# Fitting a Helical Minibinder to Ribosomal Protein bS16

The site on small ribosomal subunit protein bS16 mixes exposed aromatic rings with positively charged arginines. A binder must cover the rings with nonpolar surface while leaving the neighbouring charges access to water or a polar partner. Here a 76-residue minibinder meets the site mainly through its second and third helices.

Target sequence: MVVIRLARFGRKKRPFYRIVVTDSRKRRDSGWIESIGYYNPLTDPVTVKIDEERLNYWLGVGAKMSERVKKLSGK

Starting binder: SREERERDLEELLAEMEAELAKAKSEKEMEEIFVNYAIKFLDRHPKEPMSVLHRAVDIMMARLDKHIAAFRKRLAQ

Folding the sequences together gives this model.
Amino acid sequence: MVVIRLARFGRKKRPFYRIVVTDSRKRRDSGWIESIGYYNPLTDPVTVKIDEERLNYWLGVGAKMSERVKKLSGK
Amino acid sequence: SREERERDLEELLAEMEAELAKAKSEKEMEEIFVNYAIKFLDRHPKEPMSVLHRAVDIMMARLDKHIAAFRKRLAQ
Repeated sequence: MVVIRLARFGRKKRPFYRIVVTDSRKRRDSGWIESIGYYNPLTDPVTVKIDEERLNYWLGVGAKMSERVKKLSGK
Repeated sequence: SREERERDLEELLAEMEAELAKAKSEKEMEEIFVNYAIKFLDRHPKEPMSVLHRAVDIMMARLDKHIAAFRKRLAQ
């Protein structure tokens, strides 16, 4: 199953995230299929960048979004 | 390859450190770090997560050194 989720990086209390397309069938330590954006809560205003064309493509082929990605994308 | 990834990391570290030297605040330094970390991650999307986390940890250690130096200058 293809899932669009946040991948956490950064400091323990100051994370930043990549918005990534993953294959749930692959090992946890695998990379992702594609990065389609990022979320930086450290900026003011908060930075959310999403490649809408790539997001719509993956949704169109049946990918599922995590709840956090749904909130960030507004879908 | 591993050698290409390691070379890219060293190049991005050098660029990041040059920008950190110009930064006027710790907030700006954090933003510079995140920008360079994202550049690296975008260039190496197929690497194992452990490898990507380790690379970002190296960049954070360099950031921490620059933050410490910046704080020391302000305390004078």

All structures and outcomes below are computed, so each verdict describes the quality of a predicted interface, untested by experiment. Every replacement is made in the binder, and each mutant is built on and compared with the best design so far.

## 1. Asp42Gly and Leu52Val

Binder Asp42, in helix 2, forms a salt bridge with target Arg18, while Leu52, in helix 3, rests against target Phe9 and Trp32. The mutant scores far below the starting design and is discarded.

No reliable bound arrangement emerges. Losing the charge pair, loosening a helix with glycine and shortening a nonpolar side chain could all contribute.

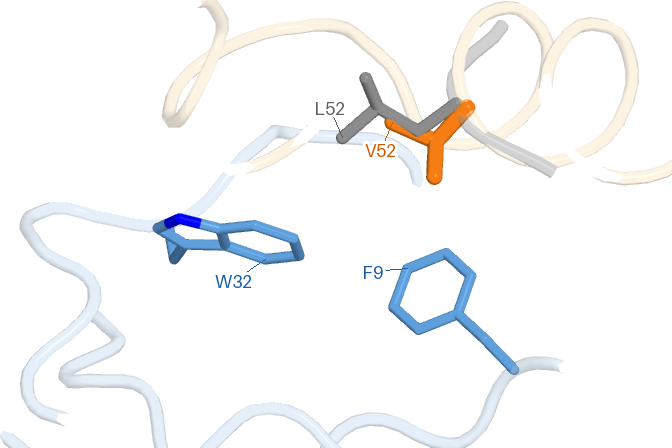
Leu52Val is overlaid on the earlier design's pose, with the old side chain gray, the new one orange, and target Phe9 and Trp32 blue. Dashes in these pictures mark polar contacts in a single prediction; only those that persist from model to model count as bonds in the text.

## 2. Met49Asn

In helix 3, binder Met49 touches target Trp32 and uses its backbone to hydrogen-bond with target Asp29. Predicted binding is essentially unchanged, and methionine stays.

Asparagine keeps the Trp32 contact and trades the Asp29 bonds for one to the backbone of target Arg28, apparently an even exchange.

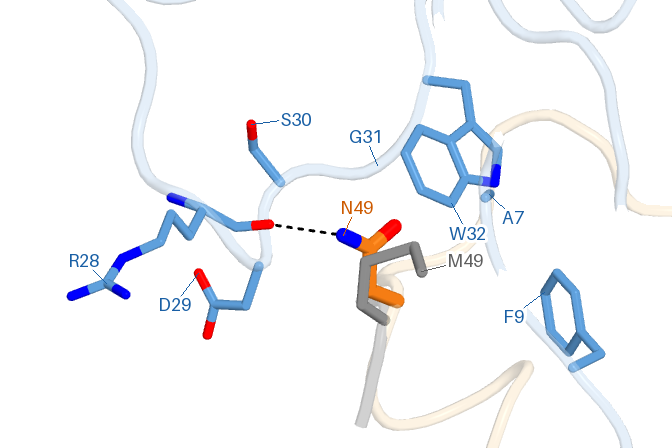
Met49Asn is shown with target residues including Arg28, Asp29 and Trp32.

## 3. Glu31Arg and His53Phe

Binder Glu31, in helix 2, contacts target Thr43. His53, in helix 3, lies against target Phe9 and hydrogen-bonds to the backbone of target Arg8. The modelled interface deteriorates sharply, so the starting design stands.

The mutant cannot be placed with confidence. Phenylalanine lacks histidine's hydrogen-bonding groups, and arginine brings positive charge toward an arginine-rich surface, so either may be responsible.

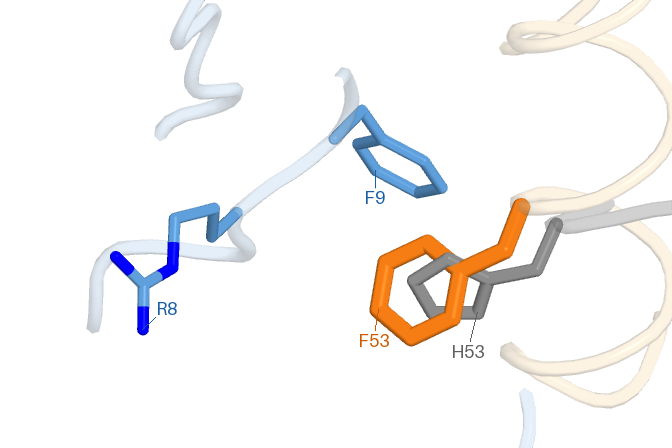
His53Phe is shown beside target Arg8 and Phe9.

## 4. Glu47Lys

Glu47 sits in a binder loop and only grazes target Ser30 and Gly31. The mutant scores about level with the starting design and is not kept.

Lysine is equally peripheral, although binder Met49 gains contact with target Phe9. Charge probably matters little this far out.

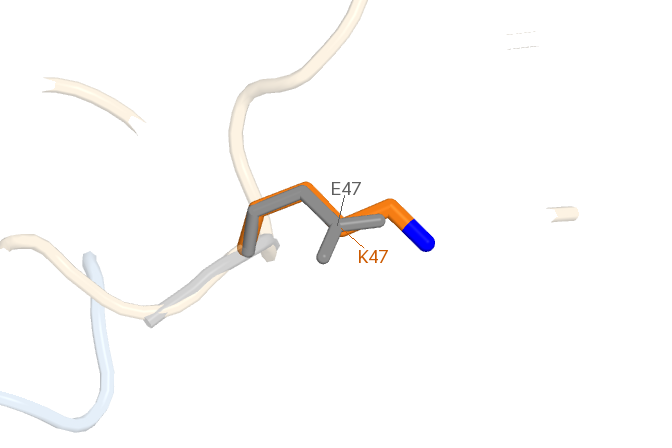
Glu47Lys is shown with no target residue near enough to draw.

## 5. Phe33Trp

Binder Phe33, in helix 2, leans on target Phe16. The replacement is predicted to boost binding, and this becomes the best design so far.

Tryptophan retains Phe16 and also reaches target Gly10 and Arg14. Binder Leu41 gains contact with Phe16 as Ile38 loses it, and binder Leu63 meets Arg14. The larger ring plausibly helps by spanning the gap between the target's strand and adjoining loop.

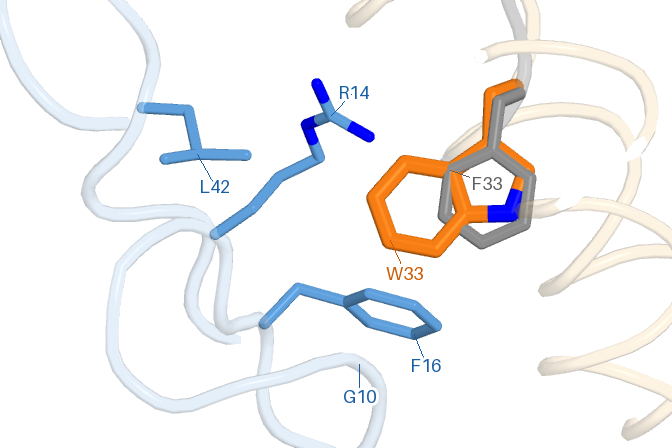
Phe33Trp is shown among target Gly10, Arg14, Phe16 and Leu42.

## 6. Ile38Tyr and Met49Asn

Binder Ile38, in helix 2, now touches target Arg18 and Tyr38. Binder Met49 contacts target Asp29, Gly31 and Trp32. Together the replacements are predicted to impair binding severely, and both are dropped.

The new tyrosine meets target Phe16 and Tyr38 and hydrogen-bonds to the target backbone at Tyr17 and Tyr39. However, the asparagine keeps only Trp32, and binder His53 loses its bond to target Arg8. Since Met49Asn alone is neutral in the starting design, suspicion falls on the bulky tyrosine, whose new bonds may come at the expense of the overall fit.

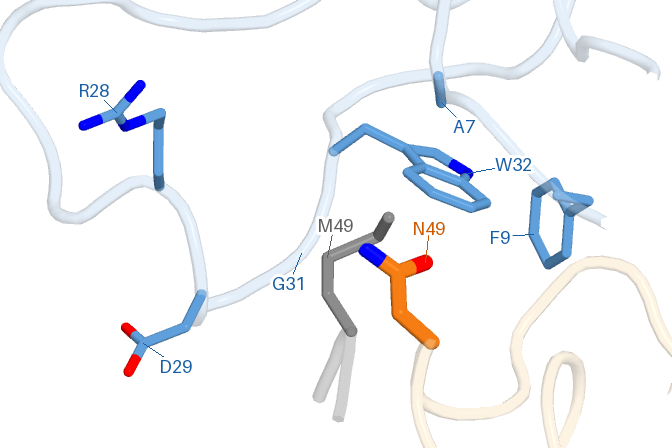
Met49Asn is shown with target residues including Asp29, Gly31 and Trp32.

## 7. Ala37Ser and Leu52Lys

Binder Ala37, in helix 2, touches target Phe16, and Leu52 lies against target Phe9 and Trp32. The mutant scores above the best design so far, and both replacements are carried forward.

Each new residue keeps its predecessor's partners, so the contacts do not explain the gain, and neither replacement can be credited alone. Lysine may suit the rings because its hydrocarbon stem can cover them while its charged tip stays hydrated.

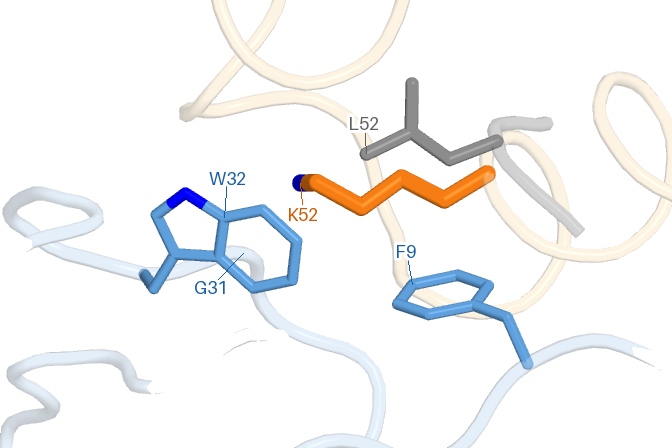
Leu52Lys is shown beside target Phe9, Gly31 and Trp32.

## 8. Met49Leu

Binder Met49 rests against target Asp29 and Trp32, with backbone hydrogen bonds to the former. The modelled interface is about as good as before, and methionine is retained.

Leucine reproduces these contacts, as might be expected of a similar nonpolar residue. Hydrogen bonds from binder Pro45 to target Trp32 and from binder His53 to target Arg8 disappear without evident cost.

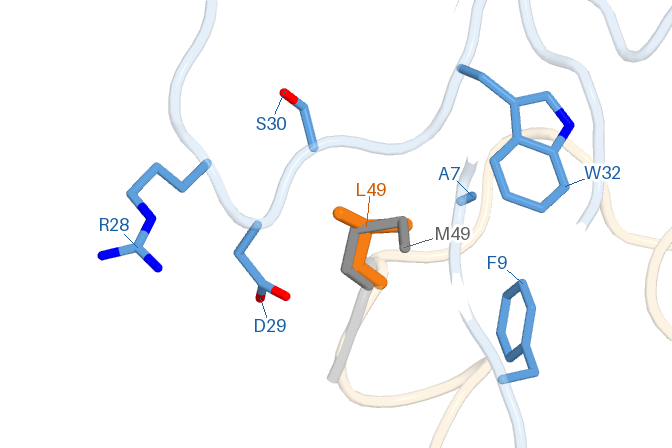
Met49Leu is shown with target residues including Phe9, Asp29 and Trp32.

## 9. Glu31Gln

Binder Glu31 now scarcely reaches target Thr43. Its replacement is predicted to improve binding and joins the best design so far.

Glutamine hydrogen-bonds to target Asn40, and neighbouring binder Glu30 settles against target Arg14 and Leu42. Unlike a carboxylate, an amide can donate as well as accept hydrogen bonds, and it sheds water more easily, which may explain the gain.

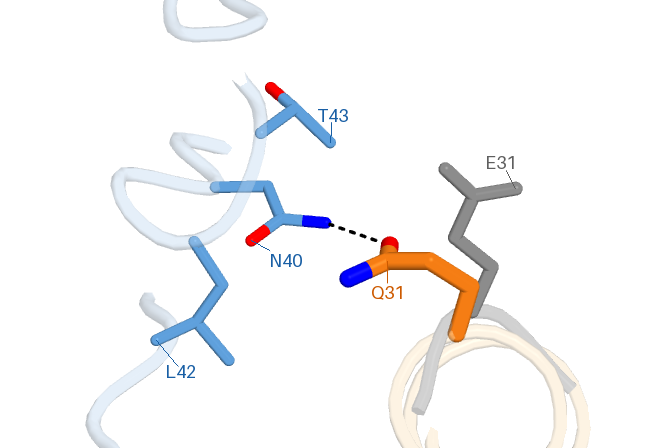
Glu31Gln is shown near target Asn40, Leu42 and Thr43.

## 10. Ile38Met

Binder Ile38 contacts target Arg18 and Tyr38. With methionine here the modelled interface improves, and the replacement is kept.

Methionine holds both partners and adds target Phe16, although binder Leu41 loses contact with target Trp32. A longer, unbranched nonpolar chain can probably bend to follow the two rings and the arginine stem.

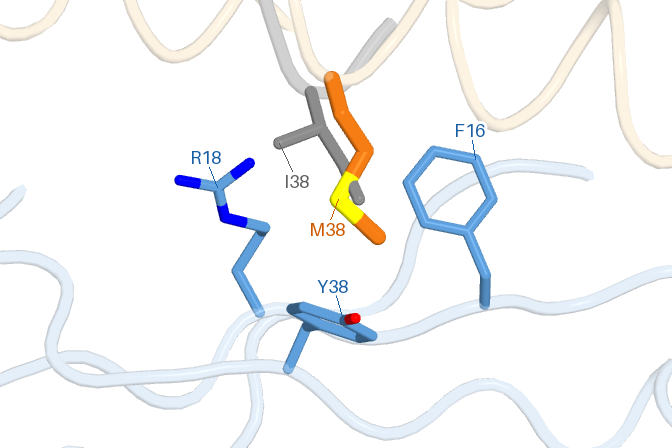
Ile38Met is shown with target Phe16, Arg18 and Tyr38.

## 11. Met49Asp and Asp64Pro

Binder Met49 touches target Gly31 and Trp32 and hydrogen-bonds to target Asp29. Further along helix 3, Asp64 pairs with target Arg14. The mutant scores far below the best design so far and is set aside.

The new aspartate forms a salt bridge with target Arg5 and a hydrogen bond with Trp32, but proline finds no stable partner, and binder His53 loses its bond to target Arg8. Proline removes a charge pair and tends to distort helices, making it a plausible cause, though the two effects are not separated.

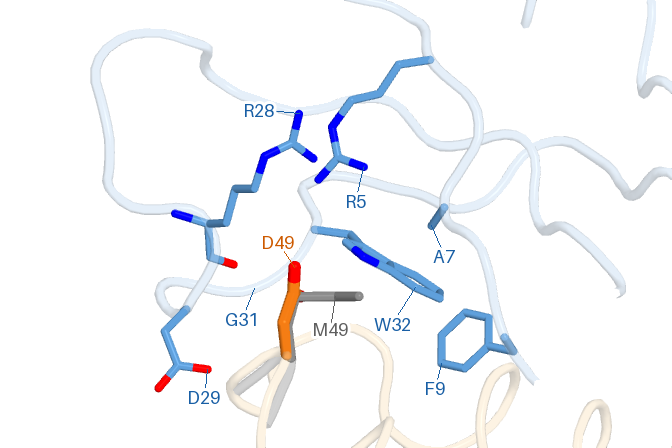
Met49Asp is shown with target residues including Arg5, Arg28, Asp29 and Trp32.

## 12. Met38Val and Leu63Trp

Binder Met38 spans target Phe16, Arg18 and Tyr38, while Leu63, in helix 3, lies against target Arg14. The pair is predicted to diminish binding greatly, and neither is adopted.

Valine falls short of target Tyr38, and tryptophan hardly meets Arg14. Binder Gln31 also loses its bond to target Asn40. One side chain may be too short and the other too bulky.

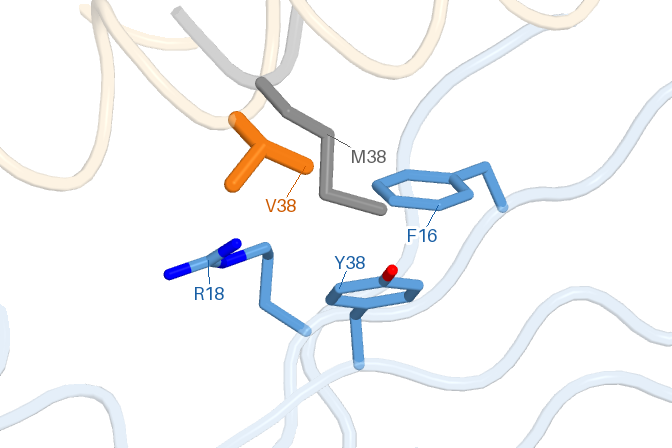
Met38Val is shown beside target Phe16, Arg18 and Tyr38.

## 13. Met38Gln

Binder Met38, lying across target Phe16, Arg18 and Tyr38, gives way to a polar residue of similar length. The modelled interface deteriorates markedly, so methionine stays.

Glutamine hydrogen-bonds to target Arg18 and Ser35 and leaves the rings. The binder shifts, and its Gln31 switches from target Asn40 to target Tyr38. The new polar bonds apparently cannot repay the lost nonpolar contact.

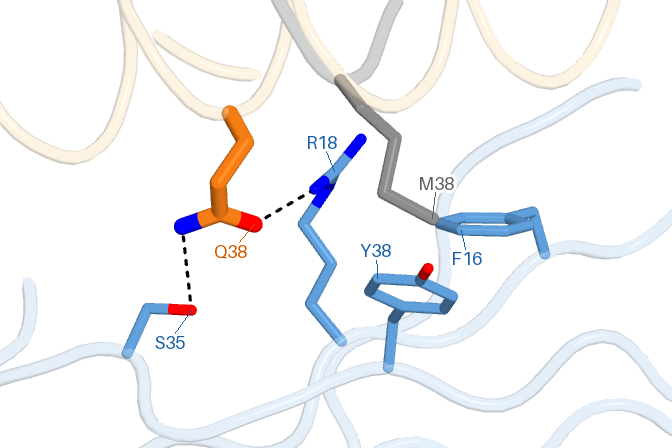
Met38Gln is shown with target Phe16, Arg18, Ser35 and Tyr38.

## 14. Met38Glu

This replacement puts a negative charge where binder Met38 meets target Phe16, Arg18 and Tyr38. It is predicted to impair binding strongly and is rejected.

Glutamate makes only marginal contact with all three and forms no salt bridge with Arg18. As with glutamine, the likely lesson is that this patch needs nonpolar cover, despite its arginine.

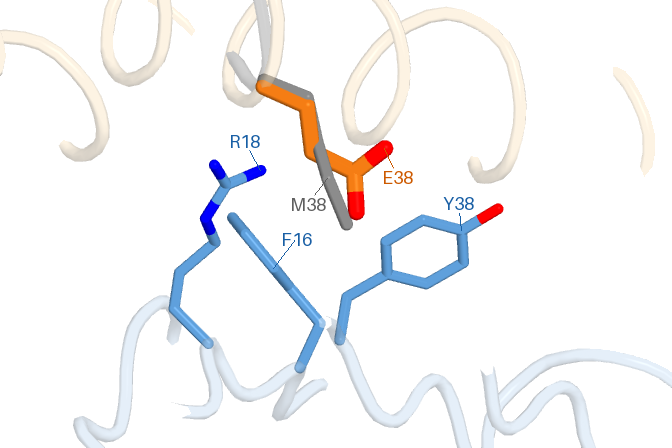
Met38Glu is shown near target Phe16, Arg18 and Tyr38.

## 15. Lys52Glu

Binder Lys52 lies against target Phe9 and Trp32. The charge-reversed mutant scores far below the best design so far, and lysine remains.

Glutamate touches the same rings, and binder Pro45 even gains a backbone hydrogen bond to Trp32, so the contacts do not account for the loss. Possibly a carboxylate suits electron-rich aromatic faces less well than either leucine or lysine does.

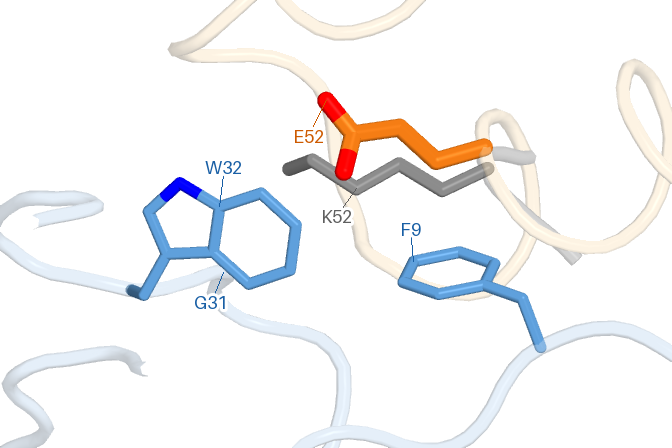
Lys52Glu is shown with target Phe9, Gly31 and Trp32.

## 16. Met60Asp

Binder Met60, in helix 3, covers target Gly10 and Arg11. Predicted binding holds roughly steady, and the replacement is not carried forward.

Aspartate forms salt bridges and hydrogen bonds with target Arg11 and Arg14, and binder Asp64 gains a bridge to target Lys13. Binder Glu30, however, loses its bridge to Arg14. That loss and the cost of dehydrating charges may cancel the gains.

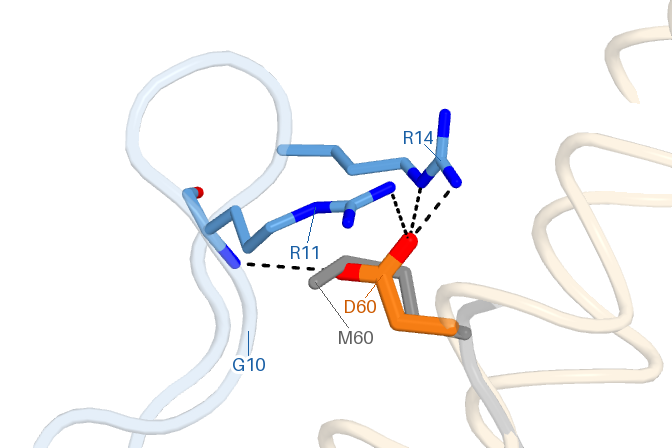
Met60Asp is shown beside target Gly10, Arg11 and Arg14.

## The resulting design and what the site favors

The best design overall is mutant 10, which carries Glu31Gln, Phe33Trp, Ala37Ser, Ile38Met and Leu52Lys. It scores far above the starting design, and its interface is predicted with confidence.

Final binder: SREERERDLEELLAEMEAELAKAKSEKEMEQIWVNYSMKFLDRHPKEPMSVKHRAVDIMMARLDKHIAAFRKRLAQ

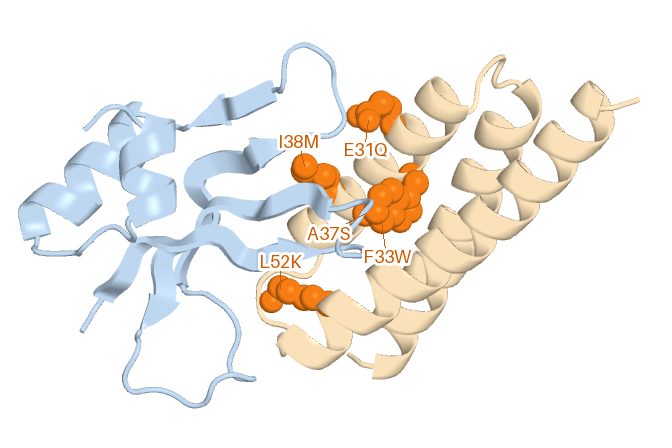
The final complex is shown with the target pale blue, the binder pale orange and the side chains that differ from the start as orange spheres.

The predictions favor a largely nonpolar centre over the target's aromatic rings. Binder Trp33, Val34, Met38, Leu41 and Val56 gather around target Phe16, with a broad ring preferred at position 33 and a flexible nonpolar chain at 38. Small Ser37, also on Phe16, and long Lys52, on target Phe9 and Trp32, are favored as a pair.

Polar contacts surround this centre. A neutral amide is preferred at binder position 31, facing target Asn40. Binder Glu30 and Asp64 pair with target Arg14, and Asp42 with target Arg18. Binder His53 bonds to the target backbone at Arg8, while Ser50 and the backbone of residue 49 hold target Asp29. Binder positions 47, 49 and 60 tolerate the single replacements tried, without benefit.

The predictions argue against glutamine or glutamate at binder position 38 and negative charge at 52. Tyrosine or valine at 38, arginine at 31, glycine at 42, valine at 52, phenylalanine at 53, tryptophan at 63 and proline at 64 also warrant caution, although each appears only in a double mutant. In these models, extra hydrogen bonds and salt bridges are no substitute for a close fit over the rings.